# Tuning a minibinder against alkyl hydroperoxide reductase C

The target was bacterial alkyl hydroperoxide reductase C.

Target sequence: MKTVNKILFLSLVISLLSCSNAEQTEKNTLPVQTLIGTNIPSLTLDAYHKGTIKKVSLQSYKGKWLILFFYPGDFTFVCPTELRELSQFYEDFRSDNAEVLSISTDSVYVHKAWKESSESLKQVTFPMLSDRTAKLSKALGVYDENTGEALRASFIVNPDGIIVAYEIHDPSIGRSAGELLRKLDAAIAVYKGGGGLCPAGWKKGDPLIKPIQ

Starting binder, the first template: SRKFDVDVDGIESLEELMALFREREALLRRYMAGELSLEEGEEIADVLVKIAVKSYKLGGPLAEELIRAFKALVDEFERTVAEKEREERRRQ

Predicted starting complex, target first:
């Protein structure tokens, strides 16, 4: 009786504080800002990687390129096709000095169960991150509150921790790992290129263009 | 030990898989309550994973329900572990 009443009272107090903070939202009528040019959040997540469960700090990838590859969930049908394709390109990403992190809101133990039991995921060797609290998915605007899942979204992060390109797909639309790699190669060329630009359809090995004054 | 081992691969009925899942779910909760050994808990968890995998291969609405229940059970397990780890750190 007393313990139950105490829990209910705390819930009401927390709700009132949340309502008080919500009153400030009417002052923010500006449109949602792009994530281009922003830092990725400083978070540490559990990951399944090469048979072990470990913690991964996103800040530890500064100095490297980073692909954040969000997907709706384990034990589904479209997601394993995307992760398998991504694994087929993984050595190309690695040769670019890029790391690939897949992310879903599933438990790291669900990652382990799925990865170890799925033939289609046999070749996946990149870390599989668990965004159980949805902090990362929410911070990057790719969390679906209705399903509790991340959207199909890919982020390209430069060595300074800055987002330079991203895509967000409806869950029914699978992505292309080859196009993700092409965009990474373009971002690398621009990063190294002393002010050069990648034109439409640019592929690795193509020349950059210089801005015209 | 094989105290909780079951031949999940031989089960072709999703109704039987769900019934087995509910039995193992209850056993995992006893493990989380400290009533079972680590070895027993690992055996129960292994069977739960096999049920989830078999259901995934069979497919259909009942399989989807079972997968959701499996993910929910794993969430419950992780929260229990996280709570015990926080309590242990406070004592140290």
């Amino acid at each position: 009786m007393k313990t139950v009443n105490k829990i209910l009272f705390l819930s009401l107090v927390i709700s009132l504080l949340s309502c008080s903070n919500a009153e400030q939202t009417e002052k923010n009528t500006l449109p949602v800002q792009t994530l281009i040019g922003t830092n990725i959040p400083s978070l540490t997540l559990d990951a399944y990687h090469k048979g072990t469960i470990k913690k991964v700090s996103l800040q530890s990838y500064k100095g490297k390129w980073l692909i954040l590859f969000f997907y709706p969930g384990d034990f589904t049908f479209v997601c394993p096709t995307e992760l398998r394709e991504l694994s087929q390109f993984y050595e190309d990403f690695r040769s670019d000095n890029a790391e690939v992190l897949s992310i879903s809101t599933d438990s790291v133990y669900v990652h382990k169960a799925w990865k170890e039991s799925s033939e289609s995921l046999k070749q996946v060797t990149f870390p599989m991150l668990s965004d159980r609290t949805a902090k990362l998915s929410k911070a990057l605007g790719v969390y679906d509150e209705n399903t509790g899942e991340a959207l199909r979204a890919s982020f390209i992060v430069n060595p300074d921790g800055i987002i330079v390109a991203y895509e967000i797909h409806d869950p029914s639309i699978g992505r292309s790992a080859g196009e993700l790699l092409r965009k990474l190669d373009a971002a690398i060329a621009v990063y190294k290129g002393g002010g050069g630009l990648c034109p439409a359809g640019w592929k690795k090995g193509d020349p950059l263009i210089k801005p015209i004054q | 030990s094989r105290k909780f081992d079951v031949d999940v691969d031989g089960i072709e009925s999703l109704e039987e898989l769900m019934a087995l899942f509910r039995e193992r779910e209850a056993l995992l909760r006893r493990y989380m309550a400290g009533e079972l050994s680590l070895e027993e808990g690992e055996e129960i968890a292994d069977v739960l994973v096999k049920i989830a995998v078999k259901s995934y291969k069979l497919g259909g609405p009942l399989a989807e329900e079972l997968i959701r229940a499996f993910k929910a059970l794993v969430d419950e397990f992780e929260r229990t572990v996280a709570e015990k780890e926080r309590e242990e750190r406070r004592r140290q």

Every structure and binding effect described here was computed rather than measured.

## 1. Lys71Gln/Val74Tyr

Both substitutions fell in the binder's third helix. Lys71 formed a salt bridge with target Asp106 and a hydrogen bond to the backbone of target Asp74, while Val74 rested against target Val110. When the pair was tried, predicted binding dropped sharply.

The variant could not be placed reliably on the target. Losing the positive charge or crowding in a large ring could each have been responsible.

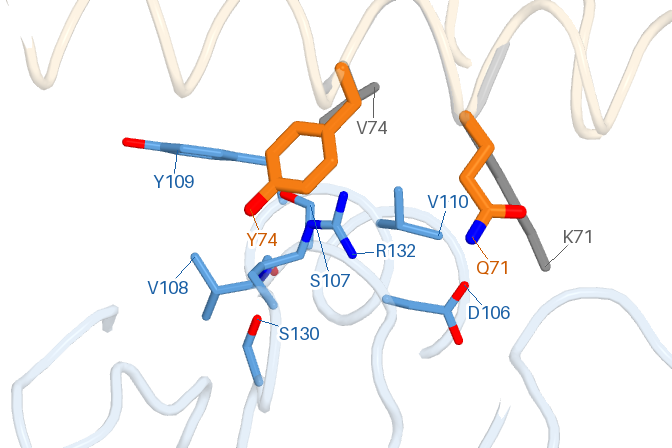
Lys71Gln/Val74Tyr overlaid on the template's pose near target Asp106, Tyr109 and Val110, with old side chains gray, new ones orange and target residues blue. Each close-up shows one of several predicted models, with close polar atoms joined by dashes; the text goes by what most predictions agree on, which may be fewer bonds.

## 2. Phe70Arg/Asp75Asn

On the same helix, Phe70 grazed target Phe75 and Val110, and Asp75 formed a salt bridge with target Arg132. The Phe70Arg/Asp75Asn substitutions greatly reduced predicted affinity.

No clear binding arrangement emerged. A charged arginine may have been unwelcome beside two hydrophobic target residues, though this variant did not separate the two changes.

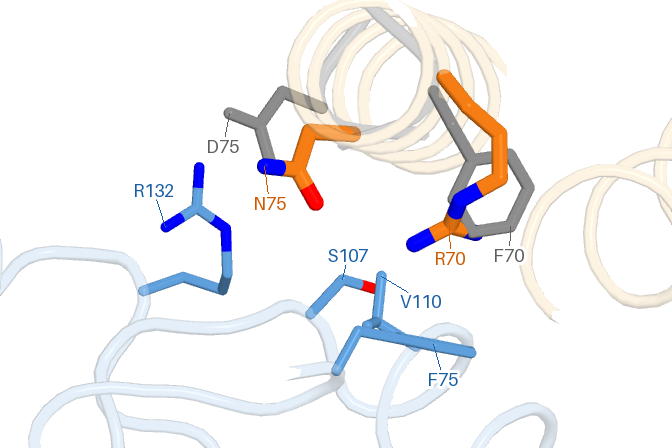
Phe70Arg/Asp75Asn overlaid on the template's pose near target Phe75, Val110 and Arg132.

## 3. Ile67Lys

Binder Ile67, also in helix 3, packed against target Phe75. It seemed that Ile67Lys, placed in the template, was highly unfavorable to modelled binding.

The new contacts were uncertain, but the target's aromatic ring probably needed a compact, nonpolar neighbor, which a flexible, charged lysine could not supply.

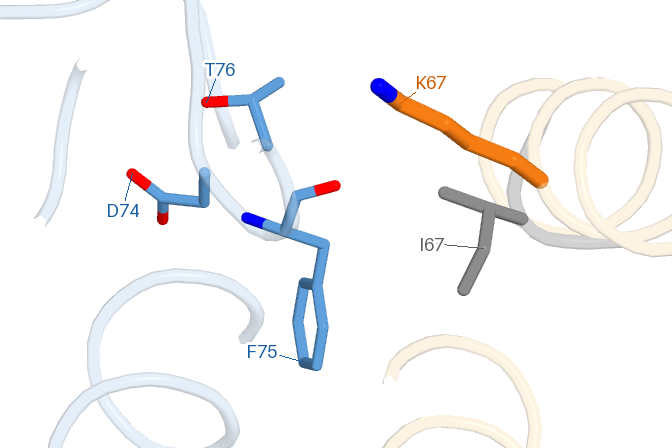
Ile67Lys overlaid on the template's pose near target Asp74, Phe75 and Thr76.

## 4. Lys71Arg/Glu78Gln

Binder Lys71 held target Asp74 and Asp106. Two turns along, Glu78 met three target residues, hydrogen bonding to Ser107, leaning on Tyr109 and pairing with Arg132. Lys71Arg/Glu78Gln was predicted to make a far looser binder than the template.

The complex had no dependable structure. Arginine kept the charge, but its broad tip may have fitted poorly where lysine's small one sat. Removing the charge at position 78 could also have contributed.

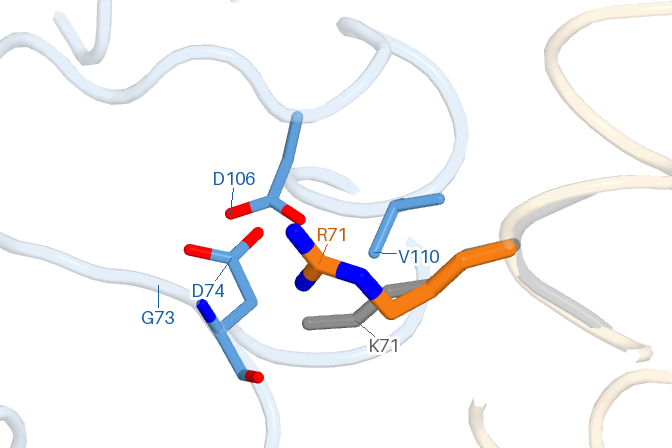
Lys71Arg overlaid on the template's pose near target Asp74, Asp106 and Val110.

## 5. Val53Ala/Ile67Trp

Val53, in the binder's second helix, lay against target Ser117, and Ile67 against target Phe75. With Val53Ala/Ile67Trp tried, computed binding fell steeply.

The binder's position was left unresolved. Tryptophan may have been too bulky for the space beside target Phe75, although its effect was not isolated.

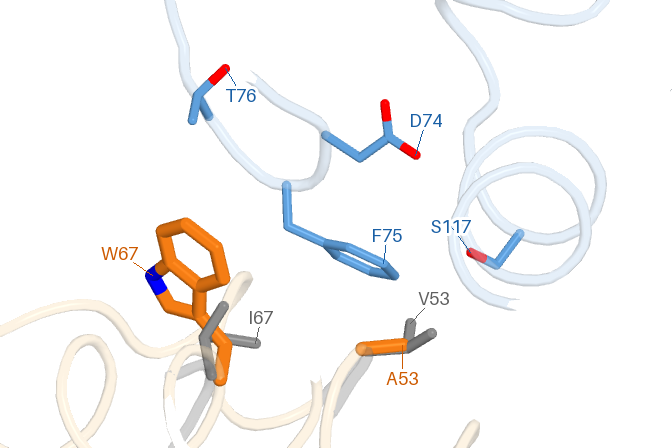
Val53Ala/Ile67Trp overlaid on the template's pose near target Phe75 and Ser117.

## 6. Ala26Gln/Lys71Tyr

Binder Ala26, in helix 1, had no lasting contact with the target, whereas Lys71 linked target Asp74 and Asp106. The Ala26Gln/Lys71Tyr substitutions cut expected affinity severely.

No trustworthy pose resulted. Tyrosine could not reproduce the salt bridge, and three different replacements of Lys71 had now accompanied large losses. That suggested the lysine mattered, even though each came with a second change.

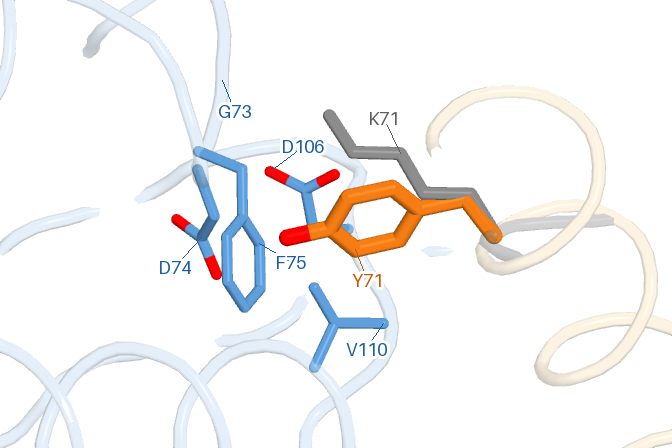
Lys71Tyr overlaid on the template's pose near target Asp74, Phe75 and Asp106.

## 7. Tyr56Asn

Binder Tyr56, in helix 2, nestled against target Phe75, Thr76 and Trp114 and hydrogen bonded to the Thr76 backbone. In the template, Tyr56Asn appeared very unfavorable to predicted binding.

The variant found no convincing place on the target. Asparagine can form hydrogen bonds, but it was probably too short and polar to cover this largely aromatic patch.

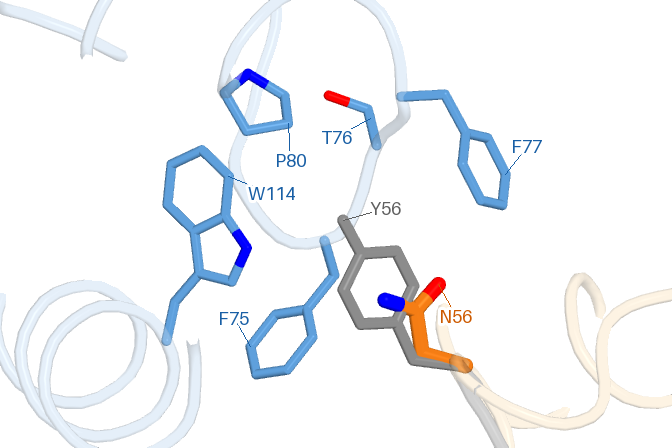
Tyr56Asn overlaid on the template's pose near target Phe75, Thr76 and Trp114.

## 8. Ile67Met/Val74Ile

Binder Ile67 and Val74 touched target Phe75 and Val110, respectively, and both replacements were hydrophobic too. By prediction, Ile67Met/Val74Ile likely made a looser binder than the template.

The loss was milder than the earlier ones, though the pose was again uncertain. Side-chain shape, beyond hydrophobicity alone, apparently mattered at one or both positions.

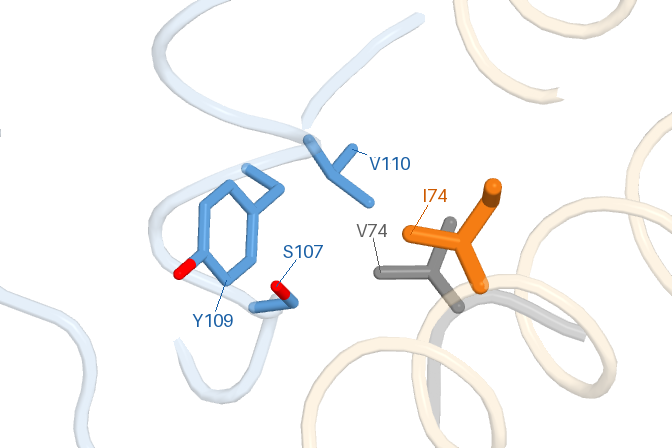
Val74Ile overlaid on the template's pose near target Ser107, Tyr109 and Val110.

## 9. Asp75Ala

Binder Asp75, in helix 3, shared target Arg132 with a second salt-bridging residue, Glu78. When Asp75Ala was tried, modelled binding rose, and this variant became the template.

Ala75 only brushed the arginine. A second salt bridge may have added little, since charged groups must shed water to pair, and alanine suits a helix better than aspartate does. In hindsight, this pointed toward Phe70Arg as the likelier problem in variant 2.

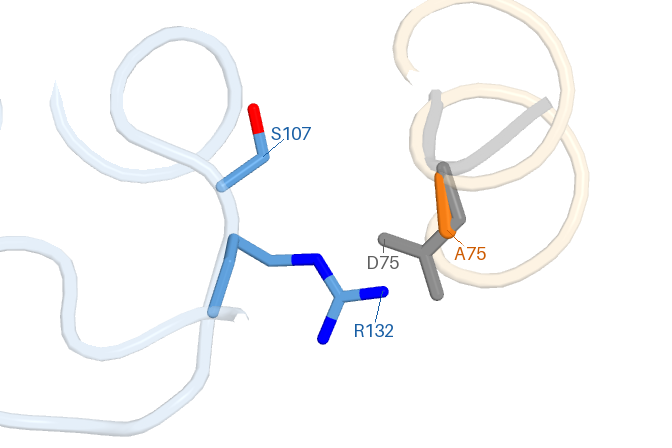
Asp75Ala beside target Ser107 and Arg132.

## 10. Asp9Ser

Asp9 sat in a binder loop and made no consistent contact with the target. The Asp9Ser substitution was roughly neutral for predicted affinity and was not kept.

Serine did not engage the target either, which probably explained the indifference.

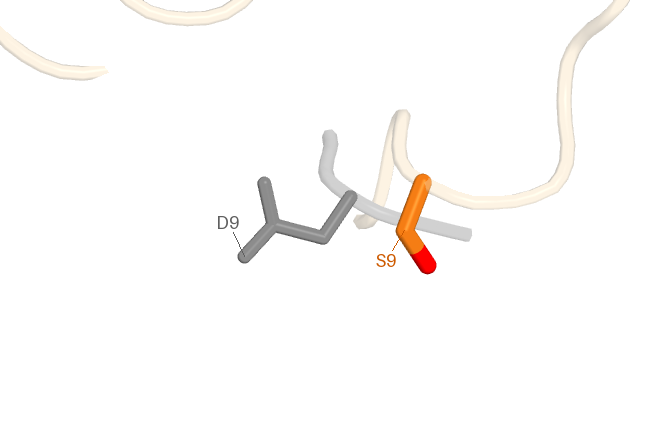
Asp9Ser, with no target residue close enough to draw.

## 11. Glu64Asp/Phe70His

In the binder's third helix, Glu64 lightly touched target Phe77, and Phe70 skimmed target Phe75 and Val110. Placed in the template, Glu64Asp/Phe70His seemed strongly unfavorable to computed binding.

No reliable complex emerged, and such light contacts did not readily explain so large a loss. Still, both variants that made position 70 more polar fared badly, hinting at a need for a hydrophobic ring there.

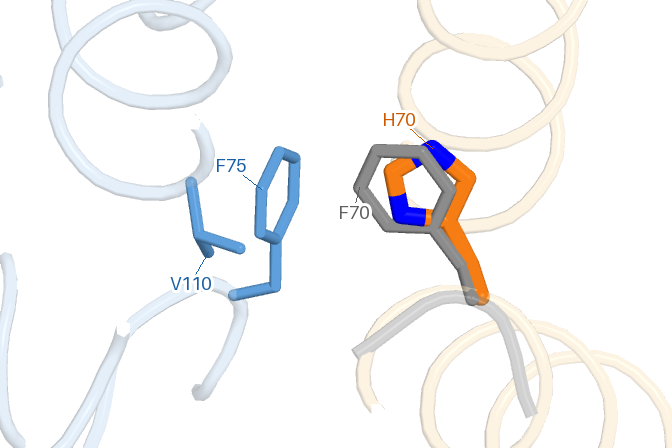
Phe70His beside target Phe75 and Val110.

## 12. Glu78Asp

Binder Glu78 packed against target Ser107 and Tyr109, hydrogen bonded to that serine and formed a salt bridge with target Arg132. Glu78Asp was expected to leave the binder neither much tighter nor much looser, and the template stayed unchanged.

Asp78, one carbon shorter, lost the salt bridge but kept the hydrogen bond and the tyrosine contact. The bridge therefore looked dispensable.

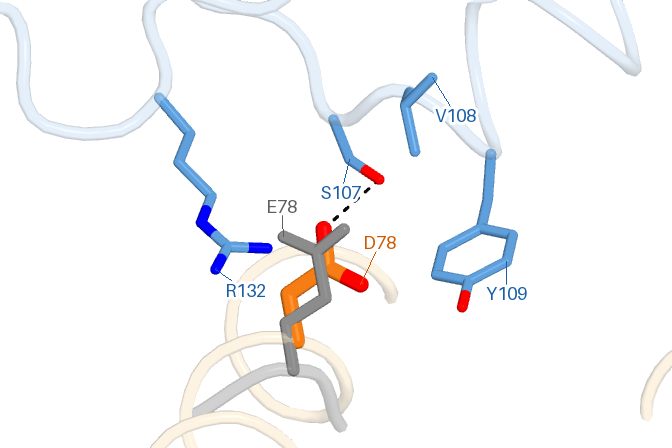
Glu78Asp beside target Ser107, Tyr109 and Arg132.

## 13. Val53Ala/Glu78Asp

This variant shortened binder Val53, which lay on target Ser117, along with Glu78, which met target Ser107, Tyr109 and Arg132. When the two were tried together, predicted binding rose sharply, and both joined Asp75Ala in the template.

Ala53 just reached target Ala113 and Ser117, while Asp78 hydrogen bonded to target Ser107 and rested against Arg132. Elsewhere in helix 2, binder Ala45 and Val49 gained packing against target Tyr109, and binder Asp46 formed a salt bridge with target Lys112. In exchange, binder Tyr56 lost its hydrogen bond and packing with target Thr76, and binder Val74 left target Val110.

Because Glu78Asp alone was neutral, the gain appeared to depend on Val53Ala, by itself or through the combination. The smaller side chain may have let helix 2 settle differently against the target's helix. This also cast suspicion on Ile67Trp in variant 5.

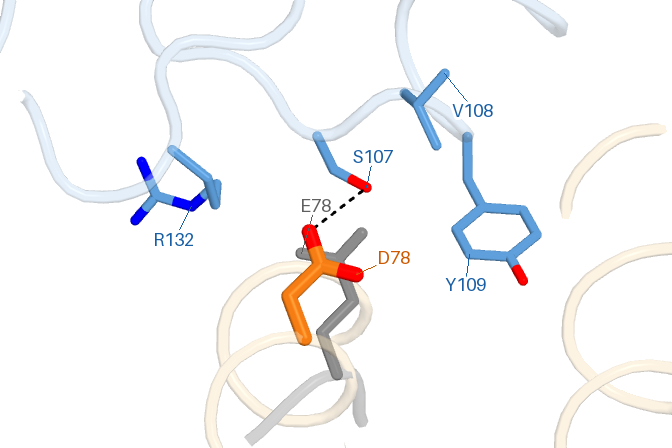
Glu78Asp with target Ser107, Val108, Tyr109 and Arg132.

## 14. Asp46Met/Ala53Phe

In the binder's second helix, Asp46 now paired with target Lys112, and Ala53 sat lightly against target Ala113 and Ser117. The Asp46Met/Ala53Phe substitutions greatly lowered modelled affinity.

The binding arrangement became unclear. Methionine could not keep the salt bridge, and phenylalanine may have wedged the helices apart, so either change could have caused the loss.

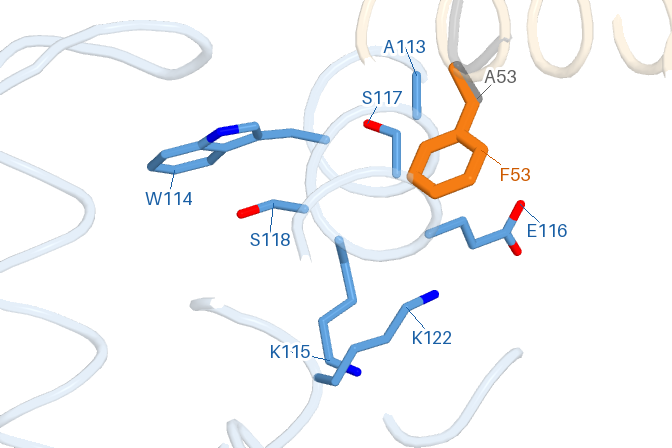
Ala53Phe overlaid on the template's pose near target Ala113, Glu116 and Ser117.

## 15. Tyr56Trp/Ala69Leu

Binder Tyr56 now lay against target Phe75, Ser117 and Ser118, while Ala69, in helix 3, had no persistent target contact. Added to the template, Tyr56Trp/Ala69Leu seemed favorable to predicted binding, and both substitutions were kept.

Trp56 packed against target Phe75 and Ser117, and binder Ala53 settled more firmly onto target Ala113 and Ser117. Leu69 stayed out of the interface. The larger ring may have filled the site better, though leucine could also have helped by steadying the binder's fold.

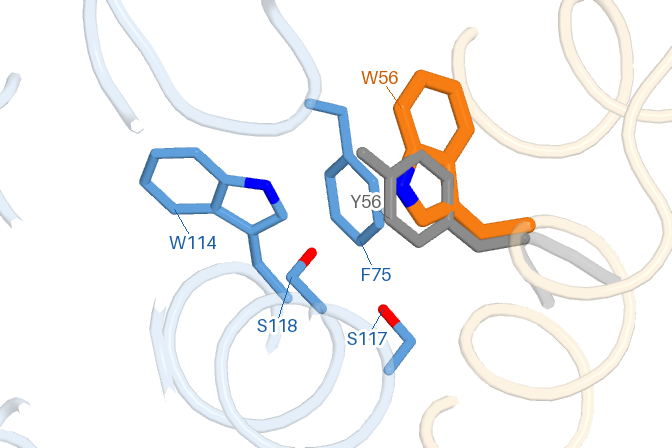
Tyr56Trp beside target Phe75, Trp114, Ser117 and Ser118.

## What the predictions favored

The best design carried Val53Ala/Tyr56Trp/Ala69Leu/Asp75Ala/Glu78Asp. It was predicted to bind far better than the starting binder, with a confidently modelled interface.

Final sequence: SRKFDVDVDGIESLEELMALFREREALLRRYMAGELSLEEGEEIADVLVKIAAKSWKLGGPLAEELIRLFKALVAEFDRTVAEKEREERRRQ

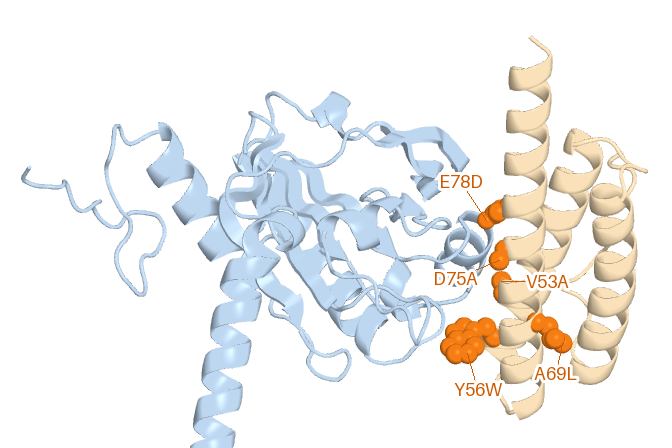
The whole final complex, with the target pale blue, the binder pale orange and side chains that differ from the start as orange spheres.

The predictions favored a binder that met this target with helices 2 and 3. On helix 2, that meant a small side chain at position 53, facing target Ala113 and Ser117, and a large aromatic one at 56, against target Phe75. Binder Ala45 and Val49 added packing against target Tyr109, and an acid at 46 paired with target Lys112.

On helix 3, they favored isoleucine at 67 beside target Phe75, phenylalanine at 70 against target Tyr109, Val110 and Ala113, and a compact valine at 74 by target Ser107 and Tyr109. The polar anchors were lysine at 71, for target Asp74 and Asp106, and an acid at 78 that hydrogen bonded to target Ser107. Salt bridges to target Arg132 appeared unnecessary, and alanine was preferred to aspartate at binder position 75.

The clearest things to avoid were lysine at binder position 67 and a small polar residue at 56. Less directly, the paired substitutions argued against replacing Lys71, making position 70 polar, or adding bulk at 53, 67 or 74.